Student: A histidine on one of the target's strands catches my eye, in a site that also takes in helices and loops. The target is coactosin-like protein: MVAVDRDGLFSAYEAVRDDKTEEEWALFGYDDSNTVVHLKSGSQYDDFLTELKDEERCYAYLRIQSGDELSKRAKFVFVAWIGENVSGMKKAKVGTDKSSVKAVLKNFAIEISTGEKHELELEEVRAAVRKAGGANYGTGQ

The starting binder is a nanobody, numbered sequentially along its chain: DVQLVESGGGLVQPGGSLRLSCAASESLFKGYSMAWYRQGPGEQRELVAVIYDNGLTKYADSVKGRFTISRDNAKNMVYLLMSNLRPEDTAVYYCNRLARGPWGQGTQVTVSS

Backbone model:
């Protein structure tokens, strides 16, 4: 069982969920002791994307606005990022460790596990959220 | 312009107090959890205190109740107020983002009678 800084993860998770904060995403990763800890939070989606490196593995919790201007709702997304250049052993460890991370970051609509940044472009993530929820907006083209 | 500059160390008697400061570049500070670490003679670097980006704090058991970490987000500063110092607190103290490098030069704290 991987060690997790529960206080740090939960605090950042709650901030992303809270409508009163400006935090739209939080990033988590492994420290030198292989403990999963909070690394960074932010409000700009493009800044989240710049944190994703081909040489690194990490986890993220995202706040995604869903619906139209009159019925906007926040949906939450769990990401397991596994960079393309990460060793096979580290890739496998993410697969076993993410259940311990999700035990703290409990509430989300979908999970995305990827090493491909294009799958995490904002419109791709919004589309994935809509598909998971049986979106009413499929005819909006 | 990646910079971490620790200061405020010195020689102090047991029971004394010191306040450490850490000036960081915005690129190392904004949105990050920040921490103080220390490395004593012949020891591994160890985590002393964490201050999360939202201001919540966490401490190593060995310093709980004696040390206070704080941050000033407008100035990109992190502080460590150390009270009731003991000889065991003798170390070079480093600040950094939690779980990240690179490291600054640190600031020496020596607690000796």
């Amino acid at each position: 069982m991987v060690a997790v800084d529960r206080d740090g993860l939960f605090s950042a998770y709650e901030a992303v969920r809270d409508d009163k904060t400006e935090e739209e995403w939080a990033l988590f990763g492994y420290d030198d002791s292989n403990t999963v800890v909070h690394l960074k939070s932010g409000s700009q989606y493009d800044d989240f994307l710049t944190e994703l490196k081909d040489e690194e593995r990490c986890y993220a919790y995202l706040r995604i606005q869903s619906g139209d201007e009159l019925s906007k709702r926040a949906k939450f997304v769990f990401v397991a990022w596994i960079g393309e250049n990460v060793s096979g052993m580290k890739k496998a460890k993410v697969g076993t460790d993410k259940s311990s991370v999700k035990a703290v970051l409990k509430n989300f609509a979908i999970e995305i596990s990827t090493g491909e940044k294009h799958e995490l472009e904002l419109e791709e993530v919004r589309a994935a959220v809509r598909k998971a929820g049986g979106a009413n907006y499929g005819t909006g083209q | 312009d990646v910079q971490l500059v620790e200061s405020g160390g010195g020689l102090v008697q047991p029971g004394g107090s010191l306040r450490l400061s850490c000036a960081a570049s915005e690129s190392l500070f904004k949105g990050y959890s920040m921490a103080w670490y220390r490395q004593g003679p012949g020891e591994q670097r160890e985590l002393v205190a964490v201050i999360y980006d939202n201001g919540l704090t966490k401490y190593a058991d060995s310093v709980k109740g004696r040390f206070t970490i704080s941050r000033d987000n407008a100035k990109n500063m992190v502080y460590l107020l150390m009270s009731n110092l003991r000889p065991e607190d003798t170390a070079v103290y480093y600040c950094n983002r939690l779980a990240r490098g690179p490291w600054g030069q640190g600031t020496q704290v020596t607690v000796s009678s």

Tutor: That is the target's His38. Every structure and outcome here is a computed prediction, with no binding measurements behind it.

Student: In the binder's CDR3, Ala99 rests against the target's Asp31. Is A99N worth it?

Tutor: Probably not; binding is predicted to fall. The mutant has no reliable pose, so I can only infer that a larger, polar side chain fits poorly here.

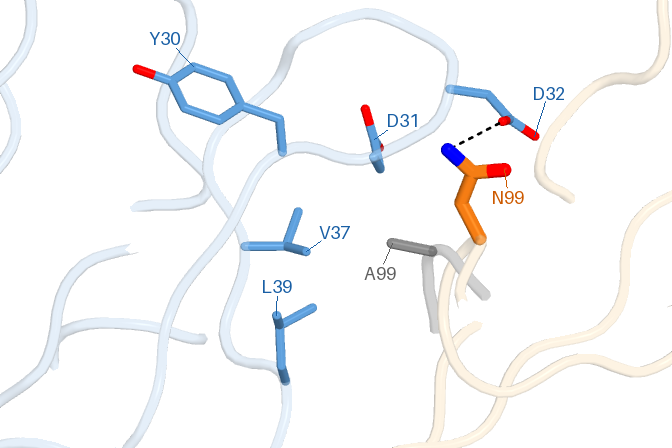
A99N near the target's Asp31 and Val37, with the old side chain gray, the new one orange and target residues blue. In every panel, a dashed line is a polar contact in that particular model; the description keeps to bonds found in a majority of the models.

Student: Next door, Arg100 forms a salt bridge with the target's Glu56. Up, down or flat for R100K?

Tutor: Up, by prediction. Lysine keeps that bridge, so the contacts don't explain the gain. This mutant becomes the working design.

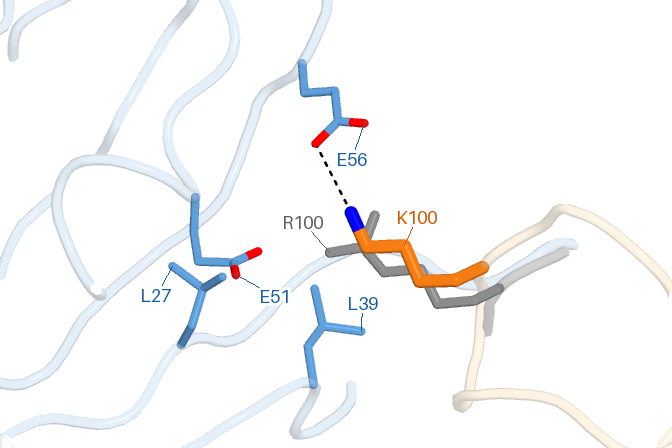
R100K with the target's Glu51 and Glu56.

Student: Lys58 in CDR2 pairs with the target's Asp5. Could K58R cost the binder some grip?

Tutor: Yes, the modelled grip loosens. Arginine keeps the salt bridge and also lies against Asp5, which leaves the decline unexplained. Lysine stays.

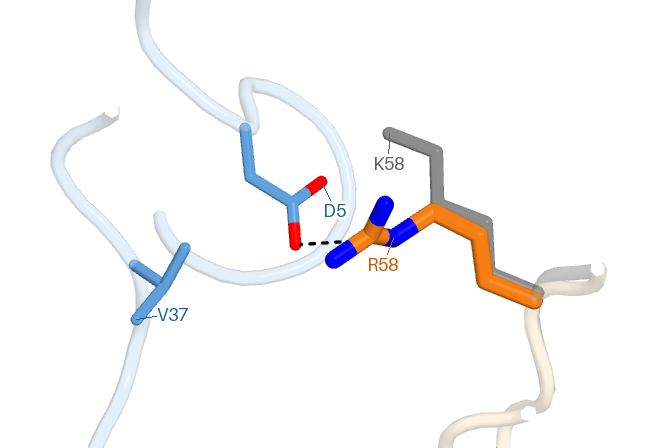
K58R with the target's Asp5 and Val37.

Student: Gly31 in CDR1 bonds backbone to backbone with the target's Ser41. Tyr52 in CDR2 hydrogen-bonds to the target's Asp5 and leans on its Gly8. Is binding gained or reduced with G31L+Y52D?

Tutor: Greatly reduced, in the prediction, and no dependable complex emerges. Leucine might crowd the backbone pairing, or aspartate might be repelled by Asp5; this mutant can't separate them.

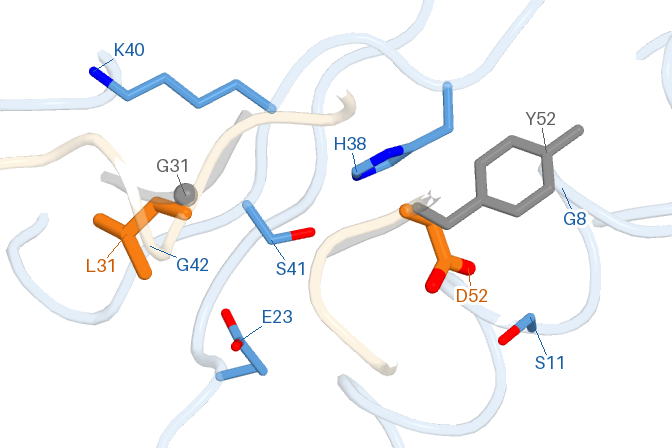
G31L+Y52D laid onto the earlier design's pose, near the target's Gly8, His38 and Ser41.

Student: Ser33 in CDR1 hydrogen-bonds to the target's His38 and pairs with the backbone of its Leu39. Verdict on S33F?

Tutor: Predicted to be very detrimental, with the binder's placement uncertain. Phenylalanine has no hydroxyl and is probably too bulky so close to the strand.

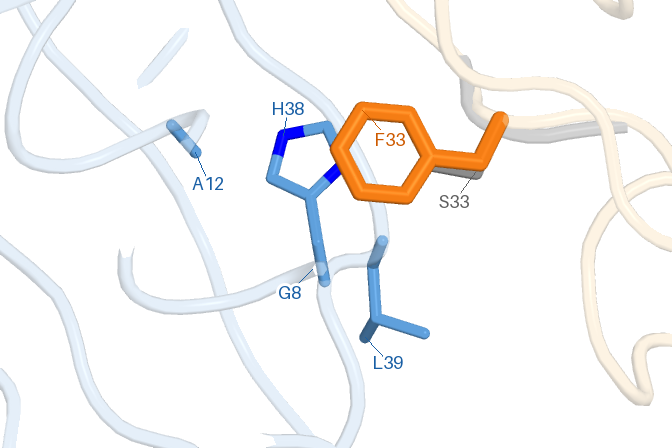
S33F laid onto the earlier design's pose, beside the target's His38 and Leu39.

Student: Leu56 in CDR2 only grazes the target's Ser11. Is L56T bad news for binding?

Tutor: Yes, the forecast is very bad, with no trustworthy pose. So light a contact doesn't explain that; perhaps leucine supports the loop's shape.

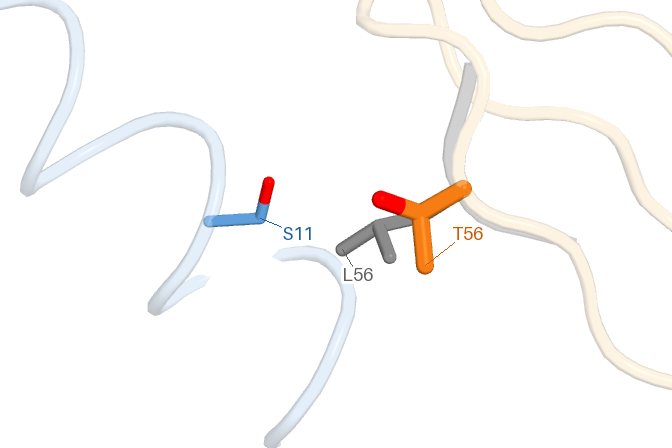
L56T with the target's Ser11.

Student: Tyr52 meets the target's Asp5 and Gly8, while Leu98 in CDR3 nestles against its Val37. Is Y52R+L98F worthwhile?

Tutor: Probably not; a steep fall in binding is predicted, and the mutant finds no convincing position. Either the long charged side chain or the larger ring could be responsible.

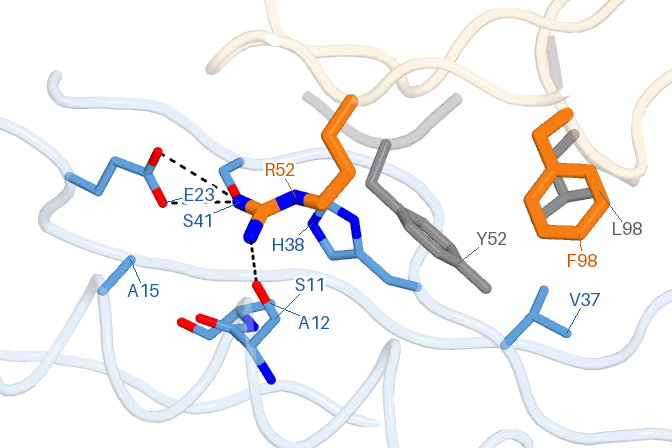
Y52R+L98F near the target's Ser11, Val37 and His38.

Student: Asp53 in CDR2 sits near the target's Glu23, and both are negative. Up, down or flat for D53H?

Tutor: Sharply up, as computed. Histidine hydrogen-bonds to the target's Glu23 and Ser41 and lies against its Ala12, His38 and Ser41. The gain likely comes from replacing repulsion with a ring that both fills space and bonds. The working design takes D53H.

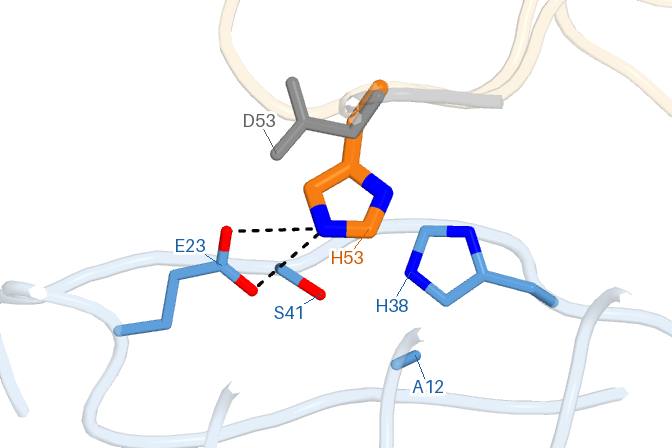
D53H among the target's Ala12, Glu23, His38 and Ser41.

Student: Its neighbor Asn54 hydrogen-bonds to the target's Ser11. Could N54R weaken the hold?

Tutor: No, the predicted hold is about the same. Arginine reaches the target's Ala15 and forms a salt bridge with its Glu23, while the binder's Tyr52 and Leu56 settle against the target's Asp5 and Asp7, respectively. These gains may just offset the lost Ser11 bond. Asparagine stays.

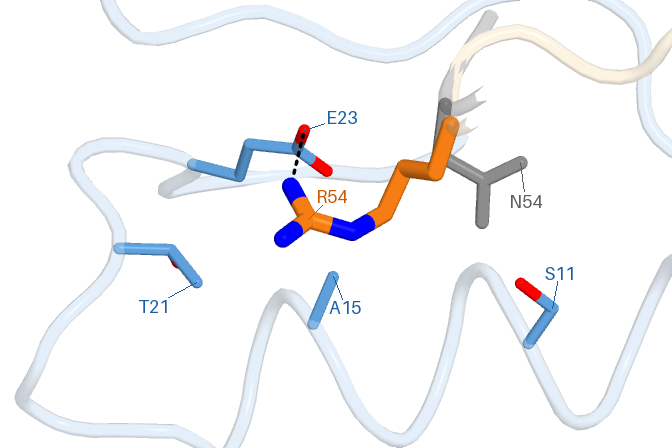
N54R with the target's Ser11, Ala15 and Glu23.

Student: Tyr32 in CDR1 lies along the target's Lys40 and hydrogen-bonds to its Glu51. Is binding gained or reduced with Y32L?

Tutor: Heavily reduced, the prediction says, and the pose is unresolved. Leucine is hydrophobic, but presumably can't replace the flat ring and its hydroxyl.

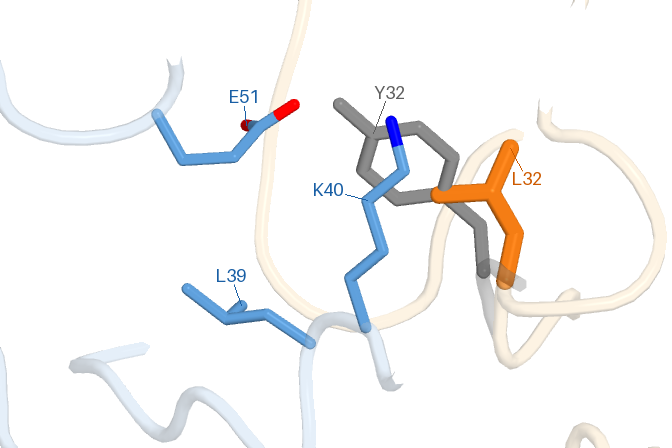
Y32L with the target's Lys40 and Glu51.

Student: Tyr52 still contacts the target's Asp5 and Gly8, and Lys58 bridges to that same Asp5. Verdict on Y52Q+K58R?

Tutor: Beneficial, by prediction, so both enter the working design. Glutamine hydrogen-bonds to the target's Gly8 backbone and sits against Gly8 and His38. Arginine lies against Asp5, keeping the salt bridge. The binder's Ser33 gains a bond to the His38 backbone, while its His53 loses touch with the target's Ala12.

Student: Yet K58R alone was predicted to hurt.

Tutor: That was before D53H, and there is no mutant with Y52Q alone, so the credit belongs to the pair. Perhaps glutamine leaves arginine more room at Asp5.

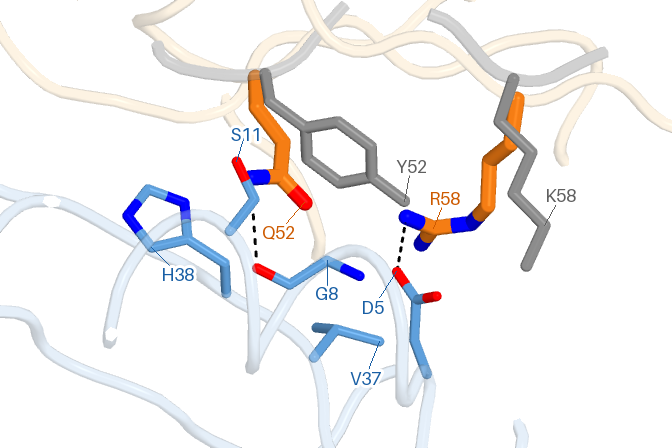
Y52Q+K58R with the target's Asp5, Gly8 and His38.

Student: Ser33 now bonds to the target's His38, at both side chain and backbone, and to its Leu39 backbone. Is S33T bad news?

Tutor: Neither good nor bad, as modelled. Threonine keeps those bonds, though the binder's Ala99 slips off the target's Asp31. A small side chain with a hydroxyl seems sufficient. Serine remains.

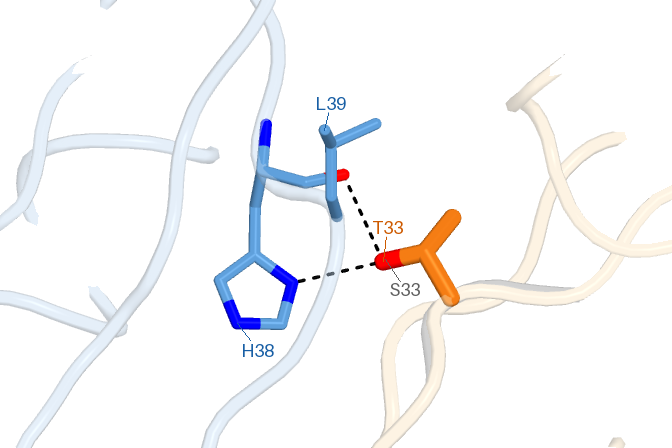
S33T with the target's His38 and Leu39.

Student: Back to Gly31 and its backbone bond with the target's Ser41. Is G31L worth it by itself?

Tutor: Probably not; binding is expected to drop sharply. The backbone bond survives, leucine touches the target's Lys40 and Ser41, and the binder's Tyr32 gains a hydrogen bond to Lys40. The extra contacts don't explain a loss. Possibly the loop needs a backbone shape that glycine adopts most easily.

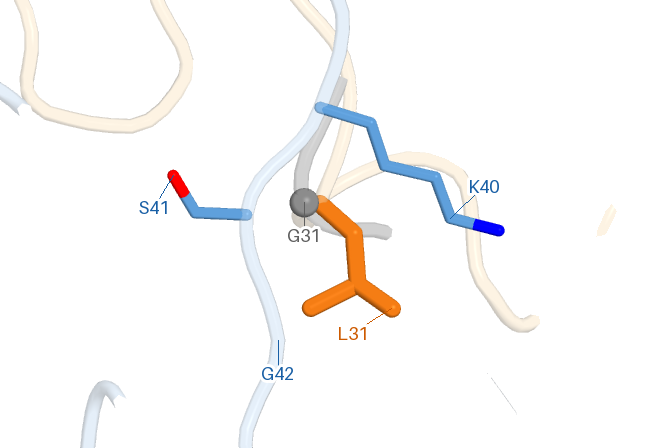
G31L beside the target's Lys40, Ser41 and Gly42.

Student: Gln52 bonds to the target's Gly8 backbone and fits against Gly8 and His38. Up, down or flat for Q52S?

Tutor: Far down, in the prediction. Serine makes no lasting contact with the target, probably because it is too short to span the gap that glutamine or tyrosine crosses.

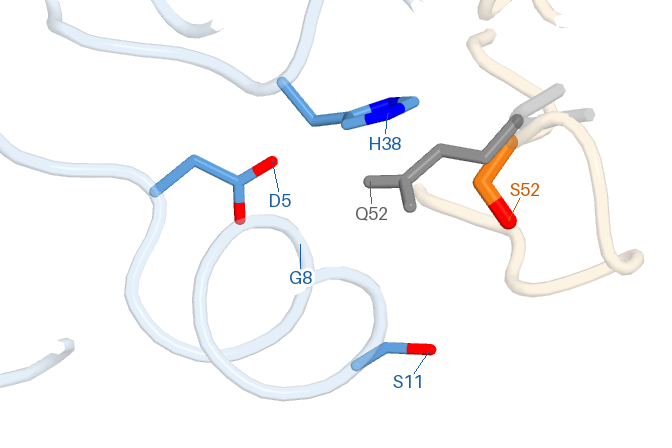
Q52S with the target's Gly8 and His38.

Student: Tyr32 still engages the target's Lys40 and Glu51. Could Y32R cost some grip?

Tutor: Yes, the computed grip loosens greatly, and no credible pose appears. Arginine could in principle pair with Glu51, but would bring positive charge beside Lys40. Like leucine, it lacks the aromatic ring, which may be the common problem.

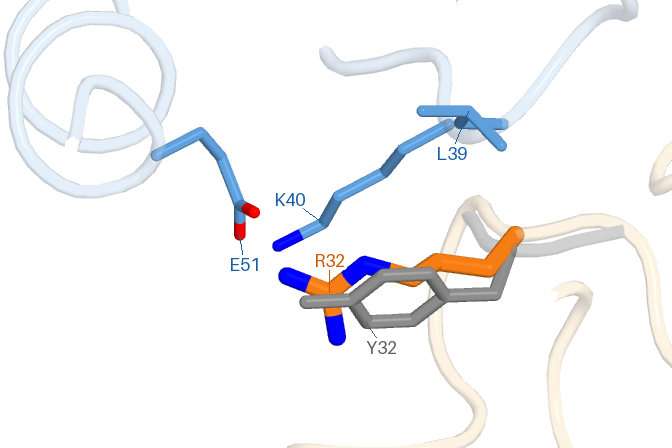
Y32R laid onto the earlier design's pose, near the target's Lys40 and Glu51.

Student: With Ser33 bonded to the target's His38 and Leu39, is binding gained or reduced with S33L?

Tutor: Predicted binding is much reduced, and the docking is uncertain. Like phenylalanine, leucine adds bulk and removes the hydroxyl, so either size or lost bonding could explain why they differ from threonine.

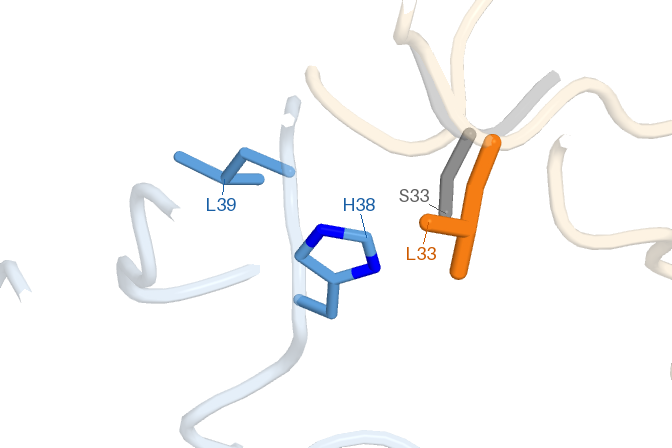
S33L with the target's His38 and Leu39.

Student: What is the verdict on G31T, at the glycine that pairs with the target's Ser41?

Tutor: Strongly detrimental, as predicted, without a settled pose. Since polar threonine and hydrophobic leucine both fare badly, I infer that this position has little tolerance for a side chain.

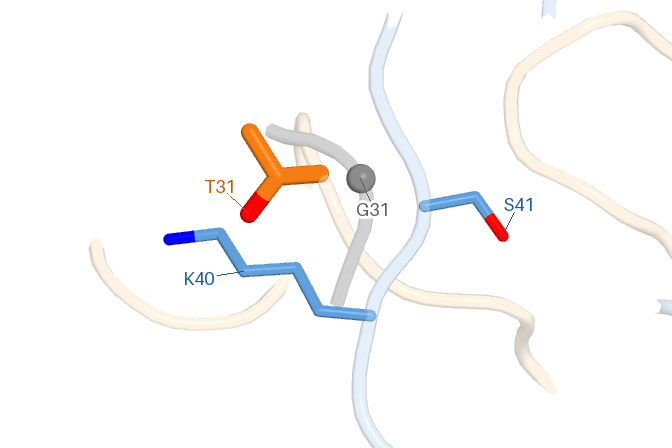
G31T with the target's Lys40 and Ser41.

Student: Asn54 has its hydrogen bond to the target's Ser11. Is N54S bad news?

Tutor: Yes, very bad for predicted binding. Serine only brushes Ser11, and the binder's His53 loses its contacts with the target's His38 and Ser41. Position 54 may need enough reach to anchor the loop, which asparagine and arginine achieve through different partners.

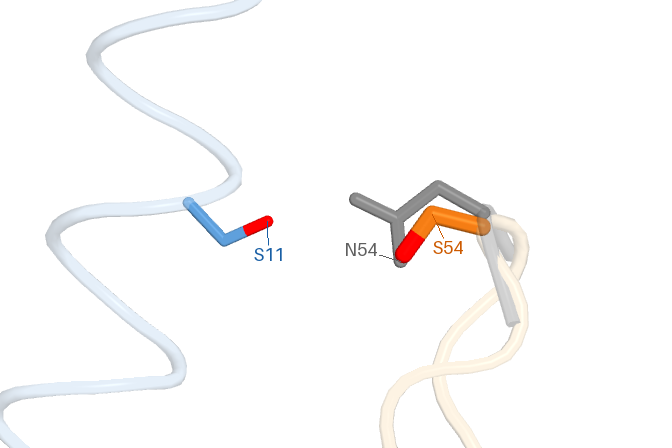
N54S with the target's Ser11.

Student: Which design comes out best overall?

Tutor: The one carrying Y52Q+D53H+K58R+R100K, predicted to bind far better than the start, with a confidently modelled interface. Its sequence is: DVQLVESGGGLVQPGGSLRLSCAASESLFKGYSMAWYRQGPGEQRELVAVIQHNGLTRYADSVKGRFTISRDNAKNMVYLLMSNLRPEDTAVYYCNRLAKGPWGQGTQVTVSS

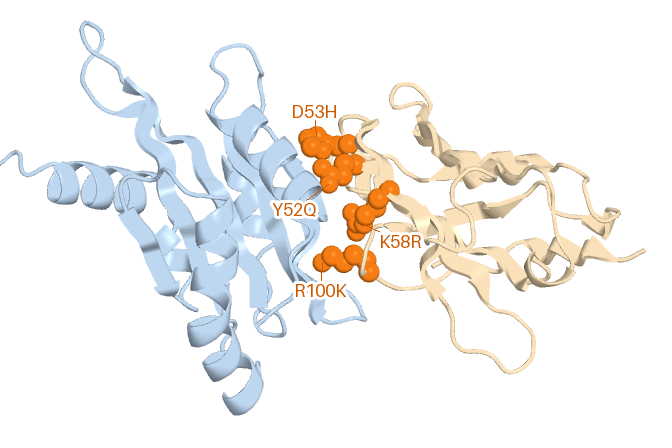
The whole final complex, with the target pale blue, the binder pale orange and side chains that differ from the start as orange spheres.

Student: So what does this target want from a binder?

Tutor: The predictions favor a CDR1 that pairs closely with the target's strand from His38 to Ser41: glycine at 31, tyrosine at 32 for the target's Lys40 and Glu51, and serine or threonine at 33.

In CDR2 they favor histidine at 53, bonding to the target's Glu23 and Ser41, and a polar side chain with reach at 54. Glutamine at 52, against the target's Gly8 and His38, is favored together with arginine at 58 for its Asp5. Leu56, beside the target's Asp7, is best kept.

In CDR3, the binder's Leu98 and Ala99 cover the target's Val37 and Asp31, and lysine is preferred at 100 for its Glu56.

The predictions argue against negative charge near the target's Glu23, bulk at binder positions 31 and 33, losing the ring at 32, and shortening 52 or 54 to serine.